Nanobody design review: a bacterial 4-oxalocrotonate tautomerase domain-containing protein

The site on this bacterial 4-oxalocrotonate tautomerase domain-containing protein poses a mixed chemical problem. Its loops and helices place aromatic rings beside carboxylates and open backbone, so a binder has to cover nonpolar surface without stranding polar groups that water would otherwise satisfy. All structures here are computed, and every gain, loss or neutral effect is an estimate, not a measurement.

Target sequence: MPFIHIKSLPFEQPRDISEILQRITEDFSNVSGIDKQHITVTWDLLSAGHYAVAGEVSEFQPESAHPLLVEMLLPDFNSREAIGEYIKAVAESLSRHAQIPINNLFVNCHLARSGQVFDAGEMVHW

Starting nanobody, 114 residues: QVQLVETGGGLVQPGGSLRLSCTASGFTFSIAVMTWYRQAPGKQRELVAVISGDDSNTNYTDSVRGRFTISRDNTKNMVYLQMNSLKPEDTAVYYCNVFGNNSWGQGTQVTVSS

A model of the two together, with the target as the first chain:
């Protein structure tokens, strides 16, 4: 952990999603000091038309009105300030590498409690 | 790259005190969760203490609770471990780290013997 999950519609002008995931991992590791092997980033492409905002659907990922949806999971021992900086780091990295306007991202962070994570064959505590 | 330098270890008698220091760089120190670990000969490395970036939250392994205090100075990128009422079982190499980082410094040896 951390875990970073991205959802978007398909891009009319394709993105190299694999490269973007690698760059986000590197950027997050550099900011946080967390080893890359503990950072998980996934990207789920929604089917065309399977994303509505205010009842409006779109076939392709627009530059506005349908933000990319990002959910993060971090340990609950992180301060409120640290969580905010990690959210910004992900948003800035995603915007830069995916060429998405920063104002068309939605990033939310969930906190995992100590002893409520199973990873690499063990219960994780902090 | 995360860089960690531990200092302040030494030989002390039981009941004595030591203060360990850690200089950290290569990441955003002021928000990082910082830790102390220790490793006794022939044993696995174990978590000793943890401190949040704003120092508002600390936690300790049970065997040191009430005797050890973790603290930090975000203006100097330093983490400290004040060790009081030392016991022979506290003998180990002590390491600081960023929570979630697997690269270790050389550590600092603490030896408690009569």
């Amino acid at each position: 952990m951390p875990f970073i999950h991205i959802k978007s519609l398909p891009f009319e002008q394709p993105r190299d999603i694999s490269e973007i995931l690698q760059r986000i991992t590197e950027d997050f590791s550099n900011v946080s000091g967390i080893d890359k092997q503990h950072i998980t980033v996934t990207w789920d492409l929604l089917s065309a038309g399977h994303y509505a905002v205010a009842g409006e659907v779109s076939e392709f990922q627009p530059e506005s009105a349908h933000p990319l949806l990002v959910e993060m999971l971090l340990p609950d021992f992180n301060s409120r300030e640290a969580i905010g900086e990690y959210i910004k780091a992900v948003a800035e990295s995603l915007s830069r590498h995916a060429q998405i306007p920063i104002n068309n991202l939605f990033v939310n962070c969930h906190l995992a409690r100590s002893g409520q994570v199973f990873d690499a064959g063990e219960m994780v505590h902090w | 790259q995360v860089q960690l330098v531990e200092t302040g270890g030494g030989l002390v008698q039981p009941g004595g005190s030591l203060r360990l220091s850690c200089t950290a760089s290569g990441f955003t120190f002021s928000i990082a969760v910082m830790t102390w670990y220790r490793q006794a000969p022939g044993k696995q490395r174990e978590l000793v203490a943890v401190i949040s970036g704003d120092d508002s939250n600390t936690n300790y392994t049970d065997s040191v609770r009430g005797r050890f205090t973790i603290s930090r100075d975000n203006t100097k990128n330093m983490v400290y471990l004040q060790m009081n009422s030392l016991k022979p079982e506290d003998t180990a190499v002590y390491y600081c780290n960023v929570f979630g980082n697997n690269s270790w410094g050389q550590g600092t040896q603490v030896t408690v013997s009569s």

Numbering runs sequentially along each chain, with no antibody scheme. In the starting model, the binder's CDR1 lies against target V31, G33 and the helix carrying E81, A82, E85 and Y86. CDR2 gathers around target F77 and S79, while CDR3 reaches target G33, D35, H38 and W126. Each trial is made on the baseline, the best design so far, which at first is the starting nanobody.

The first trial is I31->N/N59->Y, and its predicted binding outlook is strongly negative. In the baseline, binder I31 in CDR1 rests on target E81, A82, E85 and Y86, while binder N59 in CDR2 only grazes target F77 and W126. The variant cannot be placed reliably. An amide may be a poor substitute for a hydrocarbon against that helix, and tyrosine may crowd the two aromatics, but the effects cannot be separated. Both changes are dropped.

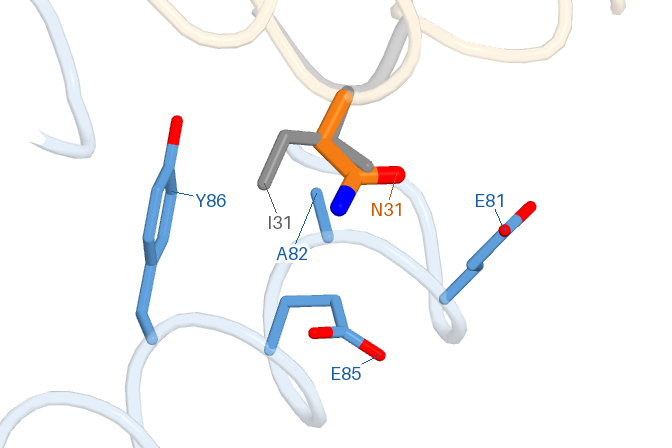
I31->N beside target E81, A82, E85 and Y86, with the variant laid onto the earlier design's pose and, as in all close-ups, the old side chain gray, the new one orange and target residues blue. Here and below, any dashes link polar atoms that lie close in one sampled model; the discussion ignores those that don't recur across predictions.

Relative to the baseline, I51->L makes the predicted interaction much weaker. Binder I51 in CDR2 has only marginal contact with target F77, yet the leucine variant has no dependable bound structure. The contacts do not explain this. Moving the side chain's branch point may disturb the way CDR2 is supported, and isoleucine stays.

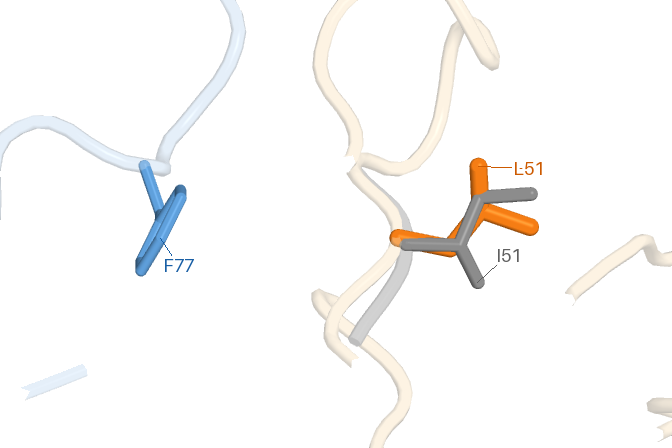
I51->L near target F77.

The next trial tests F99->Y, and the computed verdict is severely detrimental. Binder F99 in CDR3 lies against target W126, the last residue of the chain. With tyrosine, the model no longer settles on a binding arrangement. The only addition is a hydroxyl, which suggests that the ring's tip lacks either room or a hydrogen-bond partner.

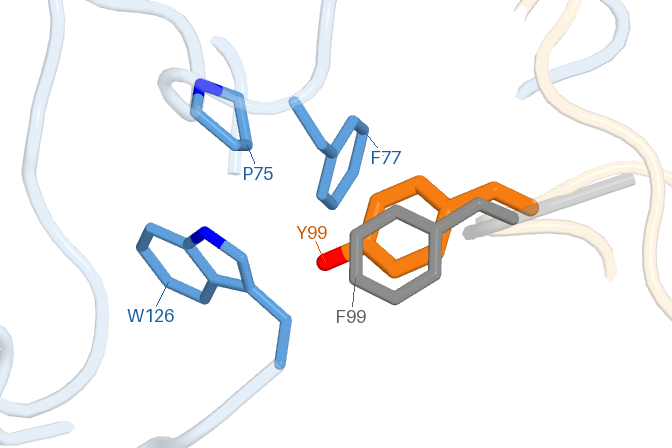
F99->Y with target P75, F77 and W126.

For S52->H, the modelled binding outlook is very poor. The small serine in the binder's CDR2 sits against target F77, and the histidine variant yields no trustworthy complex. An imidazole can pair well with an aromatic ring, but here it may be too bulky or rigid for the space. The baseline is unchanged.

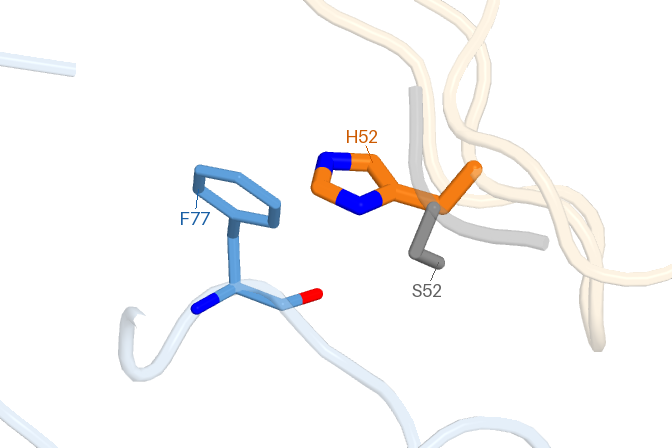
S52->H beside target F77.

Compared with the baseline, T28->V/F99->R weakens the predicted interaction. Binder T28 in CDR1 makes two hydrogen bonds to the backbone of target V31, one through its own backbone. Valine keeps threonine's shape but lacks its hydroxyl, while arginine puts a charge where binder F99 meets target W126. The variant's placement is uncertain and either change could be responsible, so neither is kept.

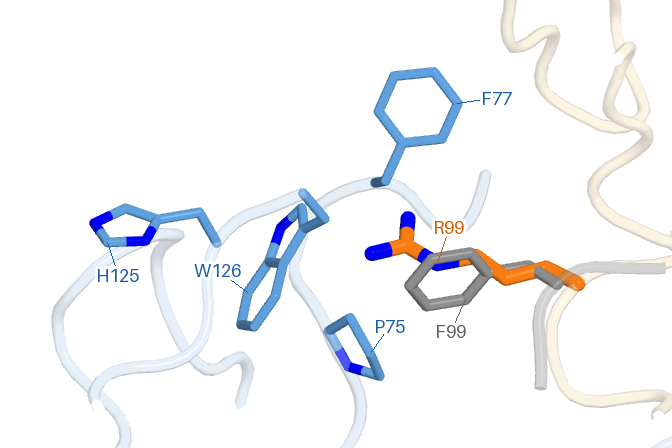
F99->R with target P75, F77, H125 and W126.

The A32->Y variant is predicted to be highly detrimental. Binder A32 in CDR1 just brushes target S32 and Y86, and with tyrosine there is no credible docked structure. Light contact need not mean spare room: the methyl may occupy a gap that cannot take a ring.

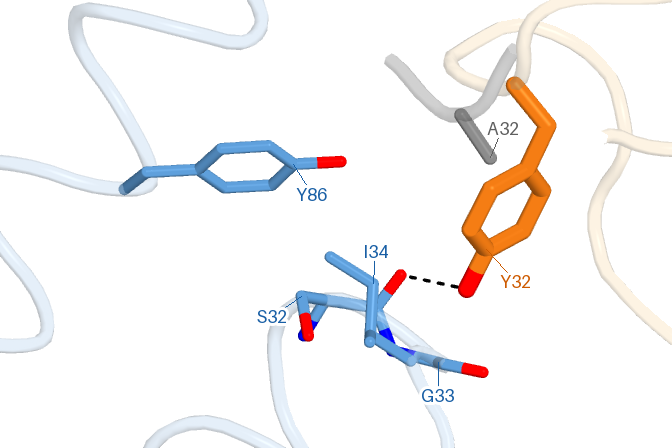
A32->Y among target S32, G33, I34 and Y86.

With G26->R/N57->I, the computed outlook for binding is negative. Binder G26 in CDR1 lies at the fringe, near target N30, and binder N57 in CDR2 leans on target F77. The variant's binding mode is unresolved. Losing glycine could restrict the CDR1 backbone, or a branched hydrocarbon could suit position 57 poorly, but the trial cannot say which. Both are set aside.

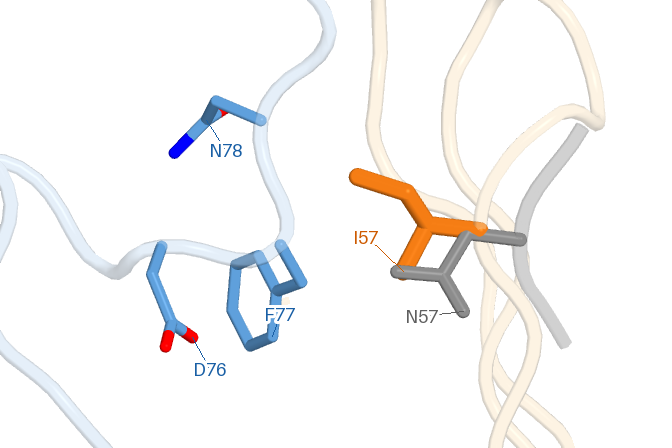
N57->I near target D76, F77 and N78.

Against the baseline, G100->L makes the modelled interaction stronger. Binder G100 in CDR3 contributes a backbone-to-backbone hydrogen bond with target D35. Leucine preserves that bond and adds side-chain contact with target I34 and H38. The likely benefit is that it covers nonpolar surface that glycine leaves unused, without displacing the main chain. L100 joins the baseline.

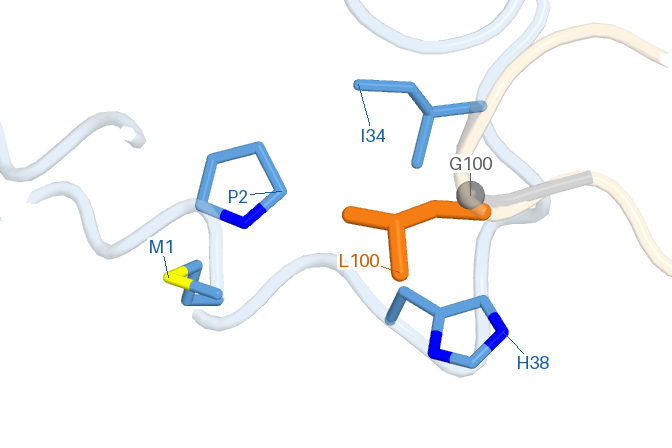
G100->L with target M1, P2, I34 and H38.

For N59->T, the predicted verdict is a large loss. In the baseline that now carries L100, binder N59 forms a hydrogen bond to the backbone of target W126. Threonine keeps no lasting contact with the target. It is still polar, but its hydroxyl sits closer to the main chain and probably cannot reach as far as the amide does. Asparagine stays.

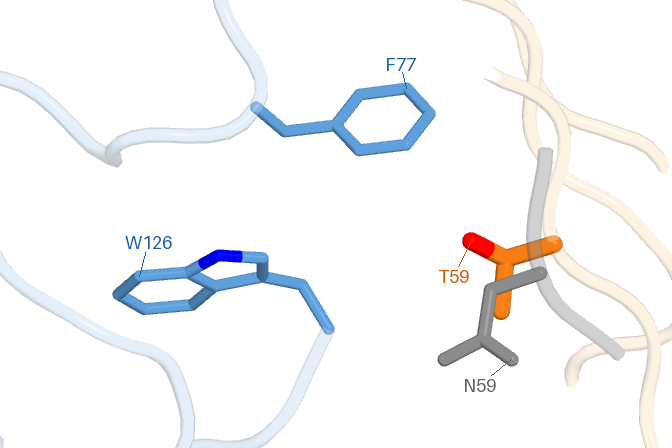
N59->T near target F77 and W126.

After S52->G, the expected binding outlook is unfavorable. The serine's contact with target F77 dwindles to a graze, and binder D54 loses its contact with target S79. Binder F99 picks up target P75, which apparently does not compensate. Removing the side chain probably leaves a gap and loosens CDR2, and the change is not retained.

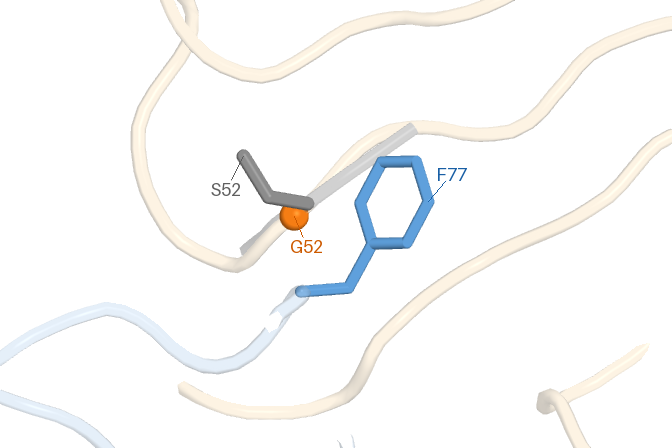
S52->G beside target F77.

Relative to the baseline, N59->D gives a weaker predicted interaction. The hydrogen bond from binder position 59 to the backbone of target W126 disappears, leaving only slight contact with target F77. Aspartate has nearly the shape of asparagine but normally cannot donate a hydrogen bond. Together with the threonine result, this suggests that the position needs both reach and a donor.

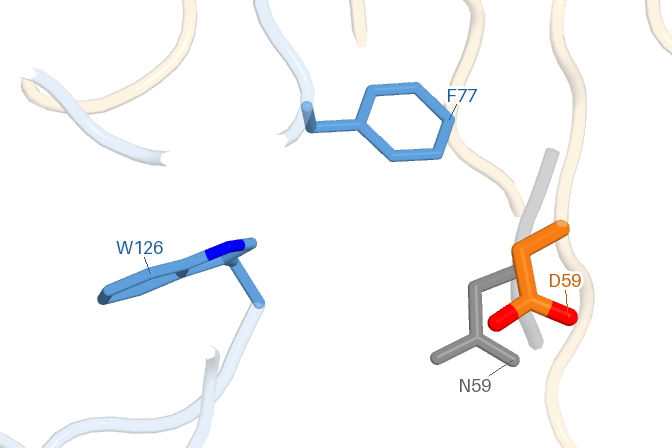
N59->D near target F77 and W126.

The trial of S52->N returns a beneficial computed verdict. Like serine, asparagine sits against the target's F77, and it adds a hydrogen bond to that residue's backbone. Binder V33 loses contact with target N78, at an apparently tolerable cost. The amide seems to offer what glycine and histidine do not: enough length to reach the backbone without the bulk of a ring. The baseline now carries N52 and L100.

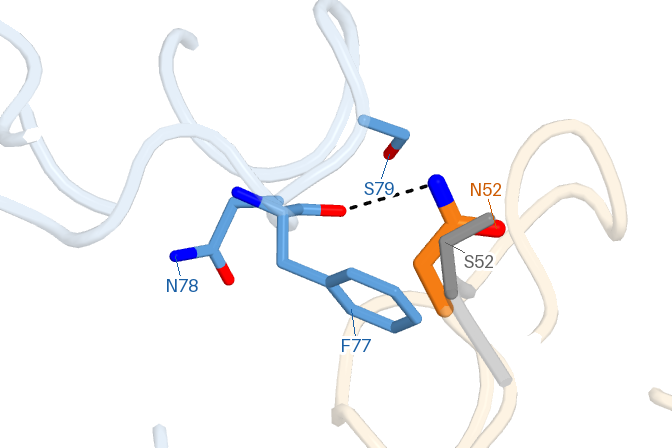
S52->N with target F77, N78 and S79.

For I31->L, the predicted binding outlook is about neutral. In the current baseline, binder I31 touches target A82, E85 and Y86. Leucine keeps all three and adds E81, and binder V33 regains target N78. The extra contacts bring no clear benefit, which suggests that this helix surface accepts either aliphatic shape. I31 remains in place.

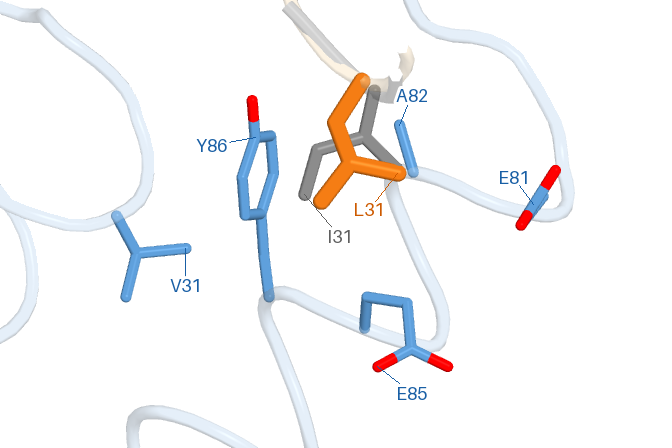
I31->L against target V31, E81, A82, E85 and Y86.

Next, V98->I makes the computed interaction weaker than the baseline's. Either side chain at this CDR3 position rests on target G33. With isoleucine, binder N101 gains a hydrogen bond to the G33 backbone, but the binder's framework residue V2 loses its contact with G33. Several binder residues converge on this glycine, so one extra carbon may be enough to displace a neighbor. Valine is kept.

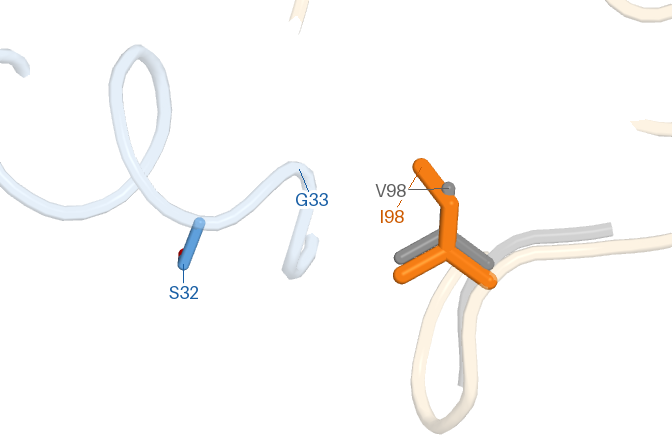
V98->I beside target S32 and G33.

The A32->K variant draws a strongly detrimental prediction. The binder alanine's faint contact with target S32 and Y86 gives way to a complex that cannot be modelled with confidence. Lysine is flexible, yet it fares badly just as tyrosine does. Lack of space would account for both, and burying a charge could add to the cost here.

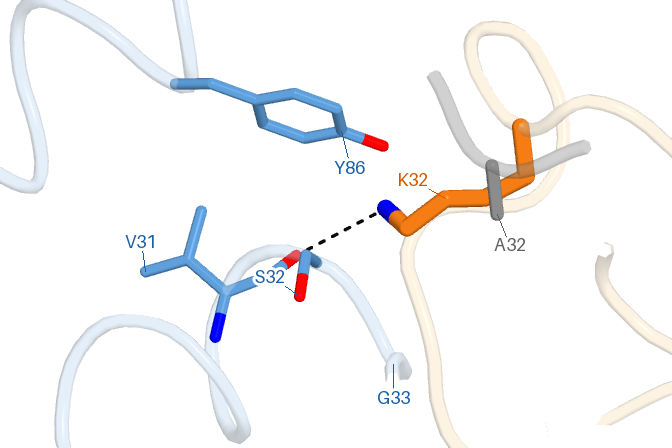
A32->K among target V31, S32, G33 and Y86.

With F27->Y/N101->F, the modelled outlook for binding is sharply negative. Binder F27 in CDR1 lies on target G33, and binder N101 in CDR3 skims target G33 and D35. No reliable arrangement emerges for the variant. Both changes add bulk around the same glycine, and one replaces a polar group near a carboxylate with a hydrocarbon ring. Crowding is plausible, though neither change is isolated, and both are discarded.

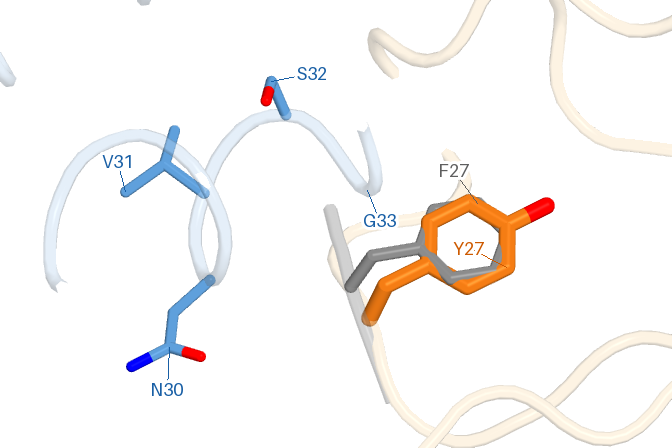
F27->Y near target N30, V31, S32 and G33.

Set against the baseline, A32->I/N59->V leaves the predicted interaction far weaker. Binder A32 is still only lightly in touch with target S32 and Y86, and in this baseline binder N59 merely skirts target F77 and W126. The variant has no well-defined position on the target. The result fits the earlier losses from enlarging position 32 and from replacing the amide at 59, but it cannot be assigned to either.

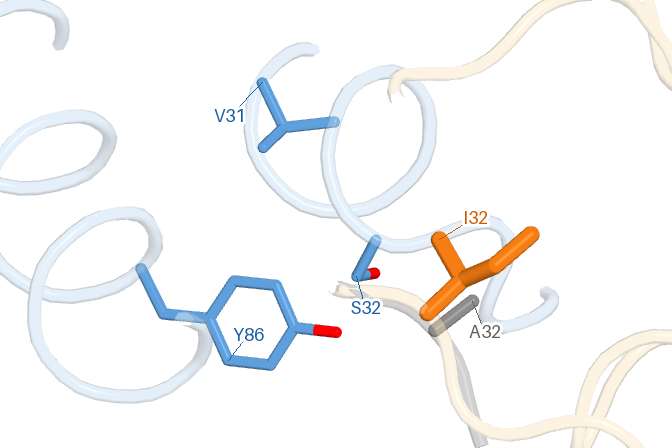
A32->I with target V31, S32 and Y86.

For the N57->R/N102->D variant, the computed verdict is beneficial. In CDR2, binder N57 only leans on target F77. Arginine keeps that contact and adds both a salt bridge to target D76 and a hydrogen bond to its backbone, a natural use of a long side chain with a charged tip. In CDR3, binder D102 retains the asparagine's backbone hydrogen bond to target D35, adds hydrogen bonds to target Q37 and H38, and rests against H38. It also brings a negative charge close to D35, a possible penalty.

Elsewhere, binder N59 recovers its hydrogen bond to the target W126 backbone, and binder N101 bonds to target D35 and the G33 backbone. The predicted gain belongs to the pair, since neither change is tested alone. Both enter the baseline, alongside N52 and L100.

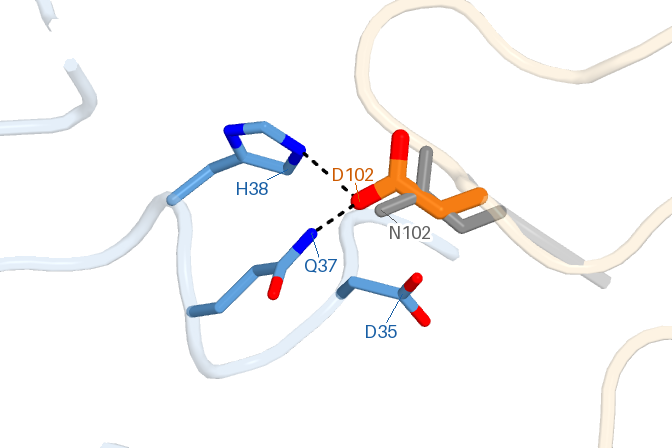
N102->D with target D35, Q37 and H38.

For N52->L/F99->V, the predicted binding outlook is heavily negative. Leucine at binder position 52 cannot make the hydrogen bond to the target F77 backbone and hardly reaches that residue. Valine at binder position 99 contacts target F77 in place of W126. Binder V50 also loses F77, and binder R57 loses both its salt bridge and its hydrogen bond to target D76, while binder D102 gains contact with target D35. The pattern suggests that CDR2 shifts out of register, though either change could start the shift. Neither is kept.

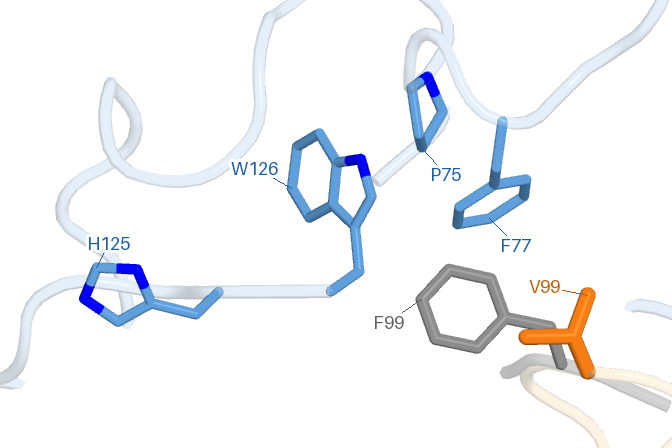
F99->V with target P75, F77, H125 and W126.

The best design overall carries S52->N/N57->R/G100->L/N102->D. It is predicted to bind far better than the starting nanobody, and its interface is modelled with confidence.

Final sequence: QVQLVETGGGLVQPGGSLRLSCTASGFTFSIAVMTWYRQAPGKQRELVAVINGDDSRTNYTDSVRGRFTISRDNTKNMVYLQMNSLKPEDTAVYYCNVFLNDSWGQGTQVTVSS

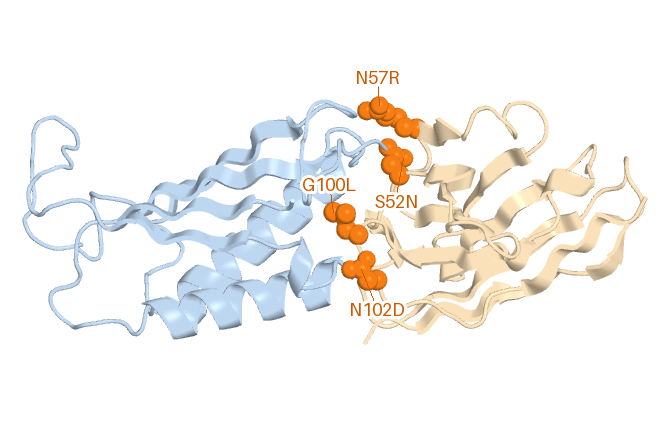
The whole final complex, with the target pale blue, the binder pale orange and the side chains that differ from the start shown as orange spheres.

The predictions favor a binder that combines close nonpolar contact with hydrogen bonds to the target's backbone. Around target F77, that means binder V33 and V50 for contact and a compact amide at 52 that reaches the backbone. Toward target W126, they favor asparagine at 59 and phenylalanine at 99. Along target I34 to H38, they favor leucine at 100, with its backbone bond to D35 intact. Arginine at 57, facing target D76, and aspartate at 102, facing target Q37 and H38, are supported as a pair. The target's E81 to Y86 helix accepts isoleucine or leucine at binder position 31. Binder T28 bonds to the target V31 backbone, and binder V2, F27 and V98 close around target G33.

The same predictions argue against enlarging binder A32 or V98, putting glycine or histidine at 52, replacing the amide at 59, adding a hydroxyl to F99, or exchanging I51 for leucine. On this target, a conservative change or a lightly contacting position is no guarantee of safety. The favored side chains keep the existing backbone bonds while reaching a nearby surface or polar partner.